Tuning a nanobody against a peptidylprolyl isomerase

The starting design was a 113-residue nanobody, modelled with all three CDR loops against its target, a peptidylprolyl isomerase.

Target sequence: MKLTYILLICAFVAASAASDPKVKIGIKKRVENCTRKAKGGDLVHVHYRGALQDGTEFDSSYSRGTPFSFTLGARQVIKGWDQGILGMCEGEQRKLTIPPELGYGASGAGGGKIPPNAVLVFDTELVKIEPRSGSEEL

Starting nanobody: DVQLVESGGGLVQPGGSLRLSCAASESFSIMDLMAWYRQGPGEQRELVAVISSVGYTQYADSVKGRFTISRDNAKNMVYLLMSNLRPEDTAVYYCNRFEHGPWGQGTQVTVSS

The two are predicted to dock like this:
């Protein structure tokens, strides 16, 4: 006579959609007494160095001698930049570690300089903020 | 510095189409934002369209639904397909990196019946 009931404990693993990809932000240089932080719609001027996770550099604004300019929060750059530059003070420096979902994804970029599904590492320096309303000027 | 040469302009009737081309003298940077601008008679130069290095596009409200910006990074080309052209689209069209100079000669687009 066997009366062995195995109680199946339903350990529900909650589907972890909570791990939506996020930019990892490291502050490299803080700015004391920051009175203006970069916000959506601002025209921002950023010096950067971009590298793969193994340290291979694929791009740099420093070698060109001029900052790269774009409208923040307007999807003019990869998603990881719109997230990672938001809230920077002028003169602040950040290290951005960008998962491929917030970078160039499965397609890669630059004729193979950025392979498919690459994690990107950017050193960024916010040189200047030009406040703008973002409407008719794009 | 990168040299940009615009071409493909001309005279066209209202409702017509044109495709503008922009040839770069060297490869675009991975981060380069490319843009088309235009300057009508007696007007300031205005931004028309922007394309990011990953193909995201943005347009001035006046051209949405009629113009399409594209780029071919392998050929160092940027394009502007203009459809359903109107007289107010008459301008010299310029290609450049977003918020950079210097400017090329541009290409004239004239929409006239």
């Amino acid at each position: 006579m066997k009366l062995t009931y195995i109680l199946l404990i339903c350990a529900f693993v909650a589907a972890s959609a909570a791990s939506d990809p996020k930019v990892k932000i490291g502050i490299k240089k803080r700015v004391e007494n920051c009175t203006r932080k970069a916000k959506g719609g601002d025209l921002v001027h950023v010096h950067y160095r971009g590298a793969l996770q193994d340290g291979t550099e694929f791009d740099s604004s420093y070698s060109r001698g001029t900052p790269f300019s774009f409208t923040l929060g307007a999807r003019q750059v990869i998603k990881g930049w719109d997230q990672g530059i938001l809230g920077m003070c002028e003169g602040e420096q950040r290290k951005l570690t960008i998962p491929p979902e917030l970078g160039y994804g499965a397609s890669g970029a630059g004729g193979g300089k950025i392979p498919p599904n690459a994690v990107l590492v950017f050193d960024t320096e916010l040189v200047k903020i030009e406040p703008r309303s973002g409407s008719e000027e794009l | 510095d990168v040299q940009l040469v615009e071409s493909g302009g001309g005279l066209v009737q209202p409702g017509g189409s044109l495709r503008l081309s922009c040839a770069a003298s060297e490869s675009f940077s991975i981060m380069d934002l490319m843009a088309w601008y235009r300057q009508g008679p007696g007007e300031q130069r205005e931004l028309v369209a922007v394309i990011s290095s990953v193909g995201y596009t943005q347009y001035a409200d006046s051209v949405k639904g009629r113009f399409t910006i594209s780029r071919d990074n392998a050929k160092n080309m940027v394009y502007l397909l203009m459809s359903n052209l109107r007289p107010e689209d008459t301008a010299v069209y310029y290609c450049n990196r977003f918020e950079h100079g210097p400017w090329g000669q541009g290409t004239q687009v004239t929409v006239s019946s």

All structures and binding outcomes here were computed, and none was measured. Numbering runs sequentially along each chain, without an antibody scheme.

The binder's CDR1 placed Met31 among the target's hydrophobic Tyr48, Phe68, Val77, Trp81 and Phe122, with binder Ile30 and Leu33 packed nearby. CDR2 lay against target Gln76 and Tyr104, while CDR3 reached target Leu43 and Phe70.

The first variant, with threonine in place of Val54 and leucine in place of Phe98, was likely a large setback. Val54 in CDR2 had rested on target Tyr104, and Phe98 in CDR3 on target Phe70 and Gln76. The variant could not be placed reliably, and neither mutation could be blamed alone. The starting design stayed.

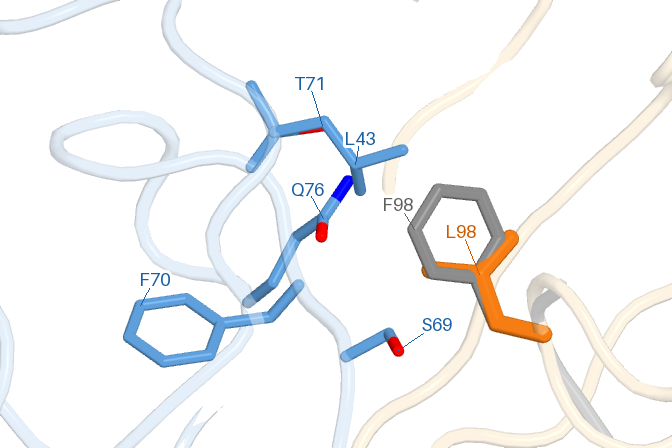
Leucine (orange) in place of Phe98 (gray), overlaid on the earlier pose, with target Phe70 and Gln76 in blue. Here and below, any dashes link polar atoms that lie close in one sampled model; the description keeps to bonds found in a majority of the models.

With valine in place of Ile30, the binder was predicted to grip more tightly. This CDR1 residue kept target Phe58 and Ile114, exchanged Gly110 for Asp59, and traded packing on Tyr104 for a backbone hydrogen bond to it. Being one carbon smaller may have let the loop settle closer. This became the best design so far.

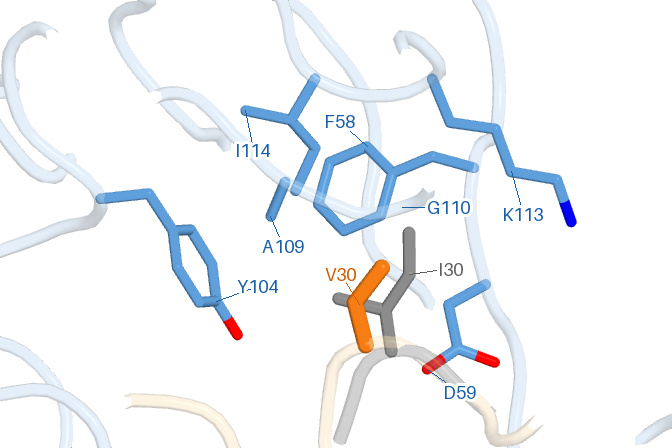
Valine in place of Ile30, with target Phe58, Asp59, Tyr104 and Ile114.

For glutamine in place of Val54 with tyrosine in place of Phe98, the computed verdict was beneficial. Gln54 kept target Tyr104, added Ile78 and hydrogen-bonded to the Gly103 backbone. Tyr98 kept target Phe70, added Gln76 and hydrogen-bonded to Thr71. Each supplied a polar group without sacrificing packing, though their contributions could not be separated. Both were carried forward.

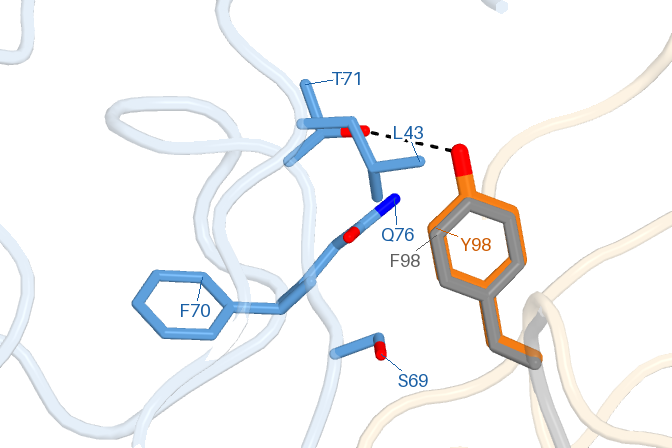
Tyrosine in place of Phe98, with target Phe70, Thr71 and Gln76.

Modelled with asparagine in place of Tyr98, the nanobody seemed a far weaker binder than the best design so far. The residue left target Phe70, Thr71 and Gln76 for Phe68 and Ser69, and binder Leu33 and Glu99 lost target Phe70 and Leu43, respectively. A short amide probably could not replace the ring's reach and surface.

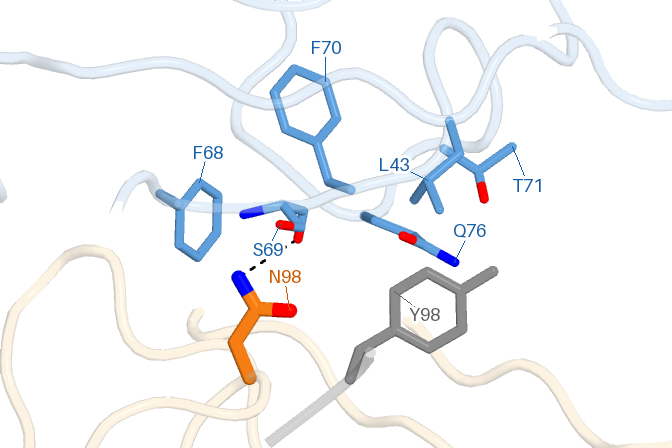
Asparagine in place of Tyr98, with target Phe68, Ser69 and Phe70.

The takeaway for threonine in place of Tyr56 was that predicted binding held steady. Either side chain at this CDR2 position leaned on target Arg75, suggesting that the contact did not need a ring. Tyr56 was retained.

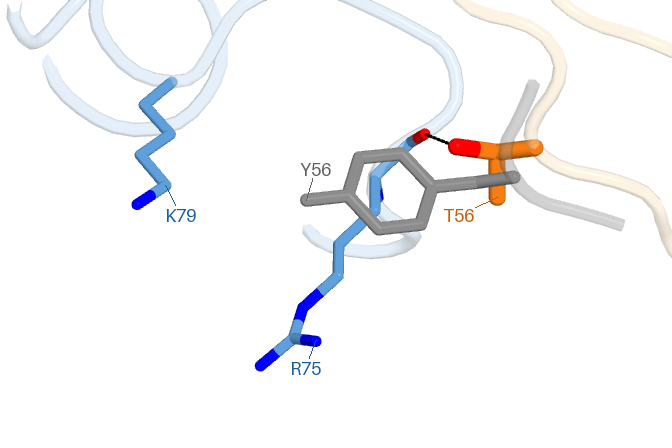
Threonine in place of Tyr56, with target Arg75 and Lys79.

The predicted effect of asparagine in place of Val30 was severely detrimental. Valine had nestled against target Phe58, Asp59, Ala109 and Ile114, whereas the variant found no dependable placement. Burying an amide costs its hydrogen bonds to water, which this largely nonpolar patch probably could not repay.

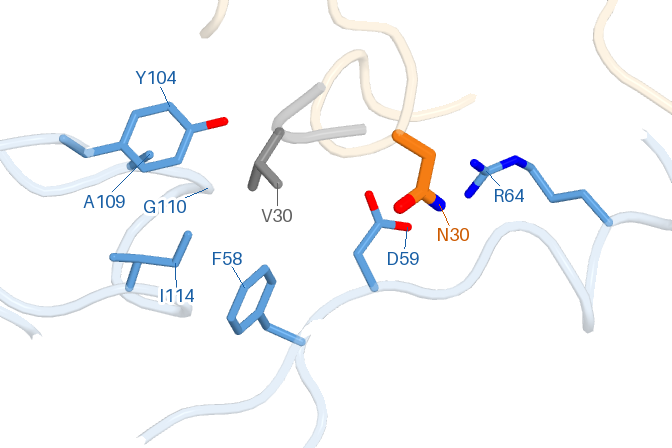
Asparagine in place of Val30, overlaid on the earlier pose, with target Phe58, Tyr104 and Ile114.

Isoleucine in place of Leu33, together with histidine in place of Tyr59, was likely an improvement. Position 33 in CDR1 still met target Phe68, Phe70 and Gln76, and position 59 in CDR2 still only grazed target Leu138. Binder Gln58 even lost its hydrogen bonds to target Ala74 and Gln76, so the contacts did not explain the gain. Both mutations joined the best design so far.

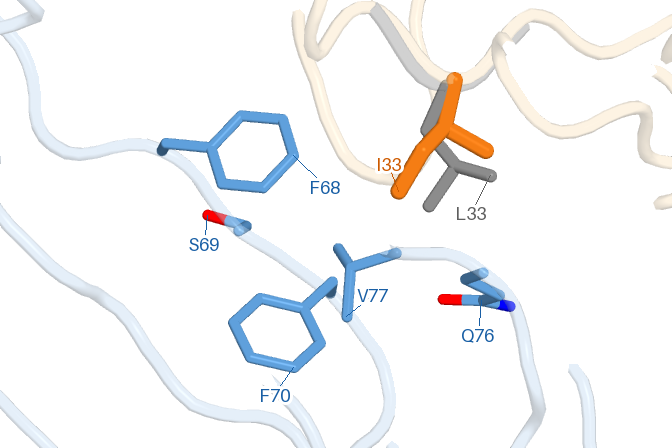
Isoleucine in place of Leu33, with target Phe68, Phe70 and Gln76.

The form with leucine in place of Val30 and arginine in place of Tyr98 was expected to grip far less tightly. Leu30 lost the backbone hydrogen bond to target Tyr104. Arg98 hydrogen-bonded to target Thr71, Gln76 and the Leu138 backbone, but left Phe70 and brought its positive charge near target Arg132. Binder Met31 also lost target Phe122. Poorer packing, repulsion or both may have outweighed the new hydrogen bonds.

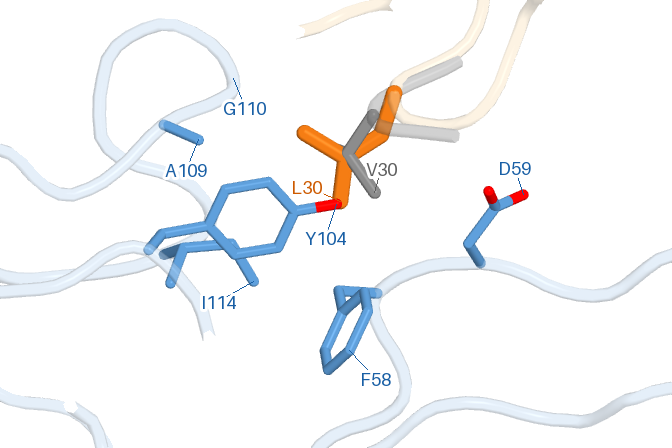
Leucine in place of Val30, with target Phe58, Ala109, Gly110 and Ile114.

For histidine in place of Ile33 with phenylalanine in place of Tyr56, the computed verdict was strongly detrimental. Phe56 stayed against target Arg75, but the binder shifted, and both His33 and Tyr98 lacked contact with target Phe70. Since position 56 had tolerated threonine, the polar histidine facing an aromatic patch was the likelier cause, though it was not tested alone.

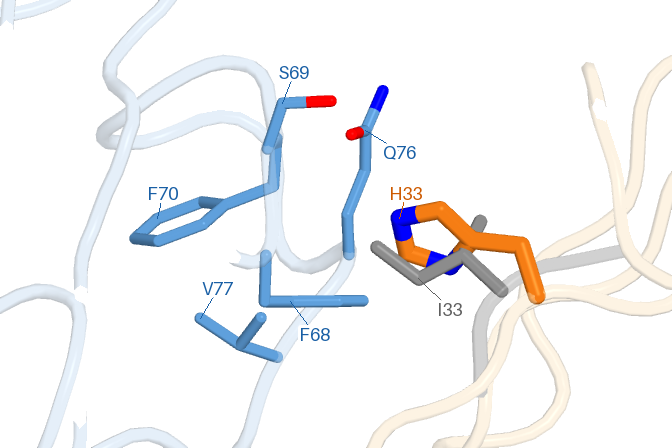
Histidine in place of Ile33, with target Phe68, Phe70 and Gln76.

With glutamate in place of Ser52, the modelled nanobody appeared to bind far more weakly. The small CDR2 serine had sat against target Gln76, and no trustworthy arrangement emerged for the variant. There may have been too little room for a longer, charged side chain.

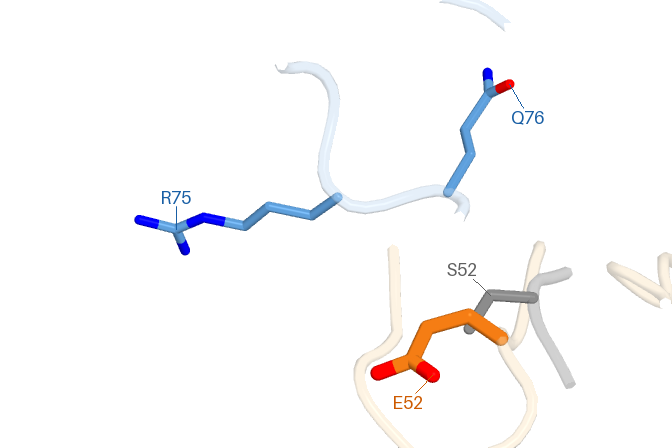
Glutamate in place of Ser52, with target Arg75 and Gln76.

With proline in place of Arg97, predicted binding deteriorated sharply. The mutation removed a positive CDR3 charge near target Arg64, but proline made no lasting contact. The binder moved, with Ile33 and Tyr98 losing target Phe70 and Gln54 losing its packing on target Tyr104, despite new contacts elsewhere. Proline restricts the backbone and lacks an amide hydrogen, so it may have distorted the loop's base.

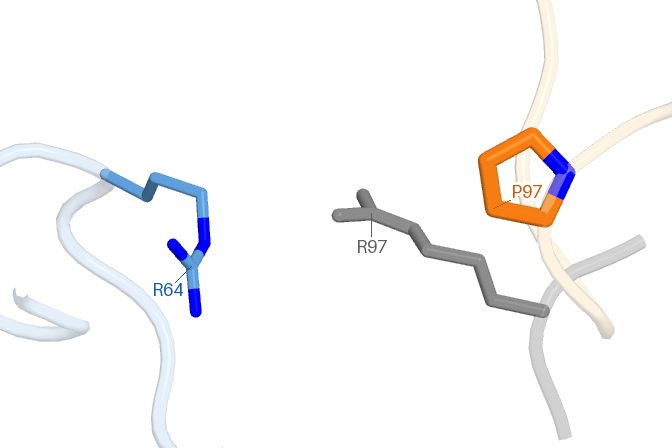
Proline in place of Arg97, with target Arg64.

The computed effect of tryptophan in place of Met31 and methionine in place of Val50 was highly unfavorable. Met31 had occupied the target's aromatic pocket around Trp81, while Val50 in CDR2 had touched target Leu138. The variant had no reliable position. Tryptophan could have overfilled the pocket, but the pairing left the cause open.

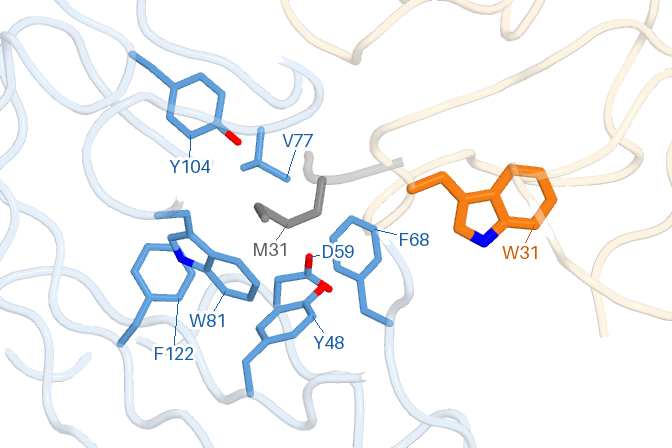
Tryptophan in place of Met31, overlaid on the earlier pose, with target Tyr48, Trp81 and Phe122.

Tyrosine in place of Met31, on its own, was likely a major setback. Again the complex could not be modelled with confidence. Flexible methionine had fitted among target Tyr48, Phe68, Val77, Trp81 and Phe122, where a rigid ring with a polar tip presumably could not.

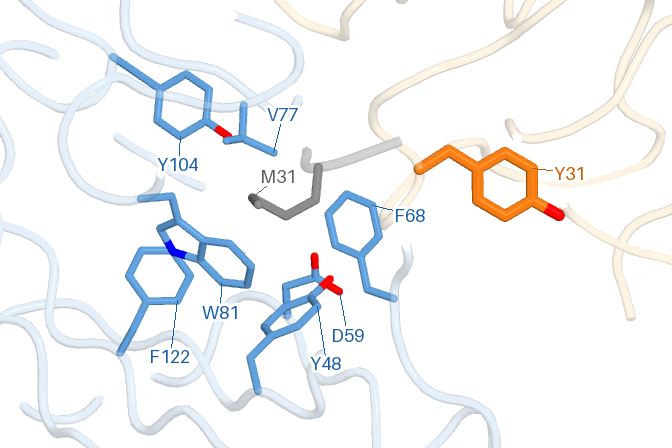
Tyrosine in place of Met31, overlaid on the earlier pose, with target Tyr48, Val77 and Trp81.

Carrying threonine in place of Ser52 and aspartate in place of Glu99, the binder was predicted to hold on far less tightly. Ser52 had touched target Gln76, and Glu99 in CDR3 target Leu43. No convincing placement remained. An added methyl group at 52 or a shorter reach at 99 might have been responsible, conservative as both mutations were.

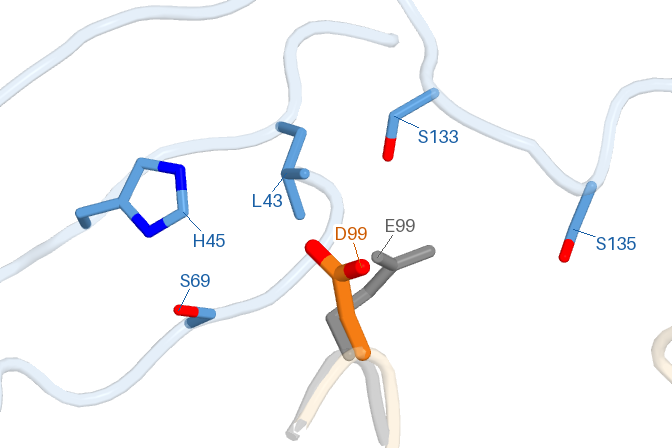
Aspartate in place of Glu99, overlaid on the earlier pose, with target Leu43 and His45.

For leucine in place of Ser52 with tryptophan in place of Glu99, the modelled verdict was heavily detrimental. They still touched target Gln76 and Leu43, respectively, but binder Val30 lost target Ala109, Met31 lost Val77, and Ile33 lost Phe70. Extra bulk at either site may have loosened the seating of CDR1.

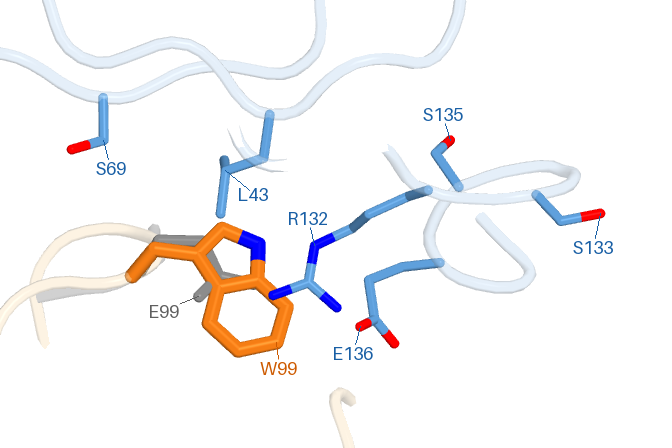
Tryptophan in place of Glu99, with target Leu43, Ser69 and Arg132.

Asparagine in place of Tyr98, now modelled alongside Ile33 and His59, again seemed to give a far weaker binder. Asn98 touched only target Phe68, giving up Phe70, Gln76 and the hydrogen bond to Thr71, while binder Glu99 lost target Leu43. This reinforced the inference that the ring helped seat CDR3.

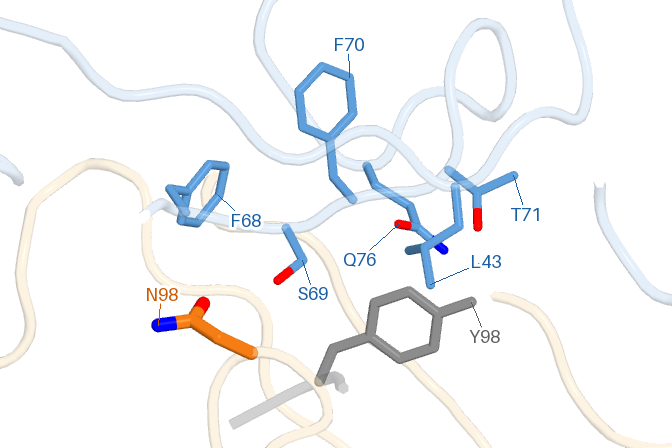
Asparagine in place of Tyr98, with target Phe68, Phe70 and Thr71.

The best design overall carried Val30, Ile33, Gln54, His59 and Tyr98. It was predicted to bind far better than the starting design, with a confidently modelled interface.

Final nanobody: DVQLVESGGGLVQPGGSLRLSCAASESFSVMDIMAWYRQGPGEQRELVAVISSQGYTQHADSVKGRFTISRDNAKNMVYLLMSNLRPEDTAVYYCNRYEHGPWGQGTQVTVSS

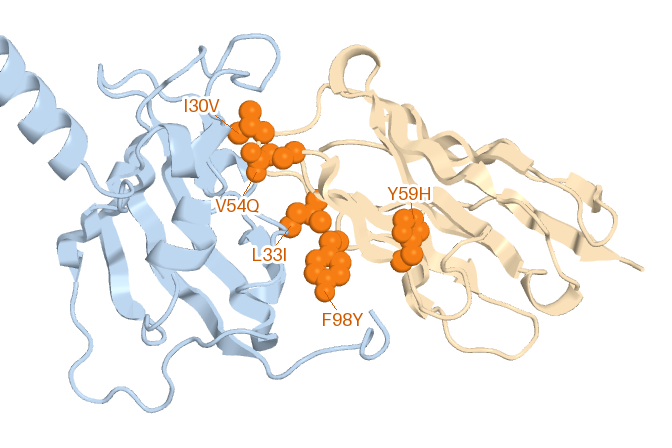
The final complex, with the target pale blue, the binder pale orange and the side chains that differ from the start as orange spheres.

The predictions favored a binder anchored by nonpolar CDR1 side chains: compact valine at 30 against target Phe58 and Ile114, flexible methionine at 31 in the aromatic pocket, and an aliphatic residue at 33 against target Phe68 and Phe70. Around these, they favored packing combined with hydrogen bonding, from tyrosine at 98 by target Phe70 and Thr71 and glutamine at 54 by target Gly103 and Tyr104, introduced as a pair. Binder position 56 appeared more forgiving.

On the binder, the predictions argued against asparagine at 30 or 98, large rings at 31, proline at 97 and glutamate at 52. Less certainly, because the evidence came from paired mutations, they favored keeping 52 as small as serine, retaining Glu99 and avoiding histidine at 33 or a positive charge at 98.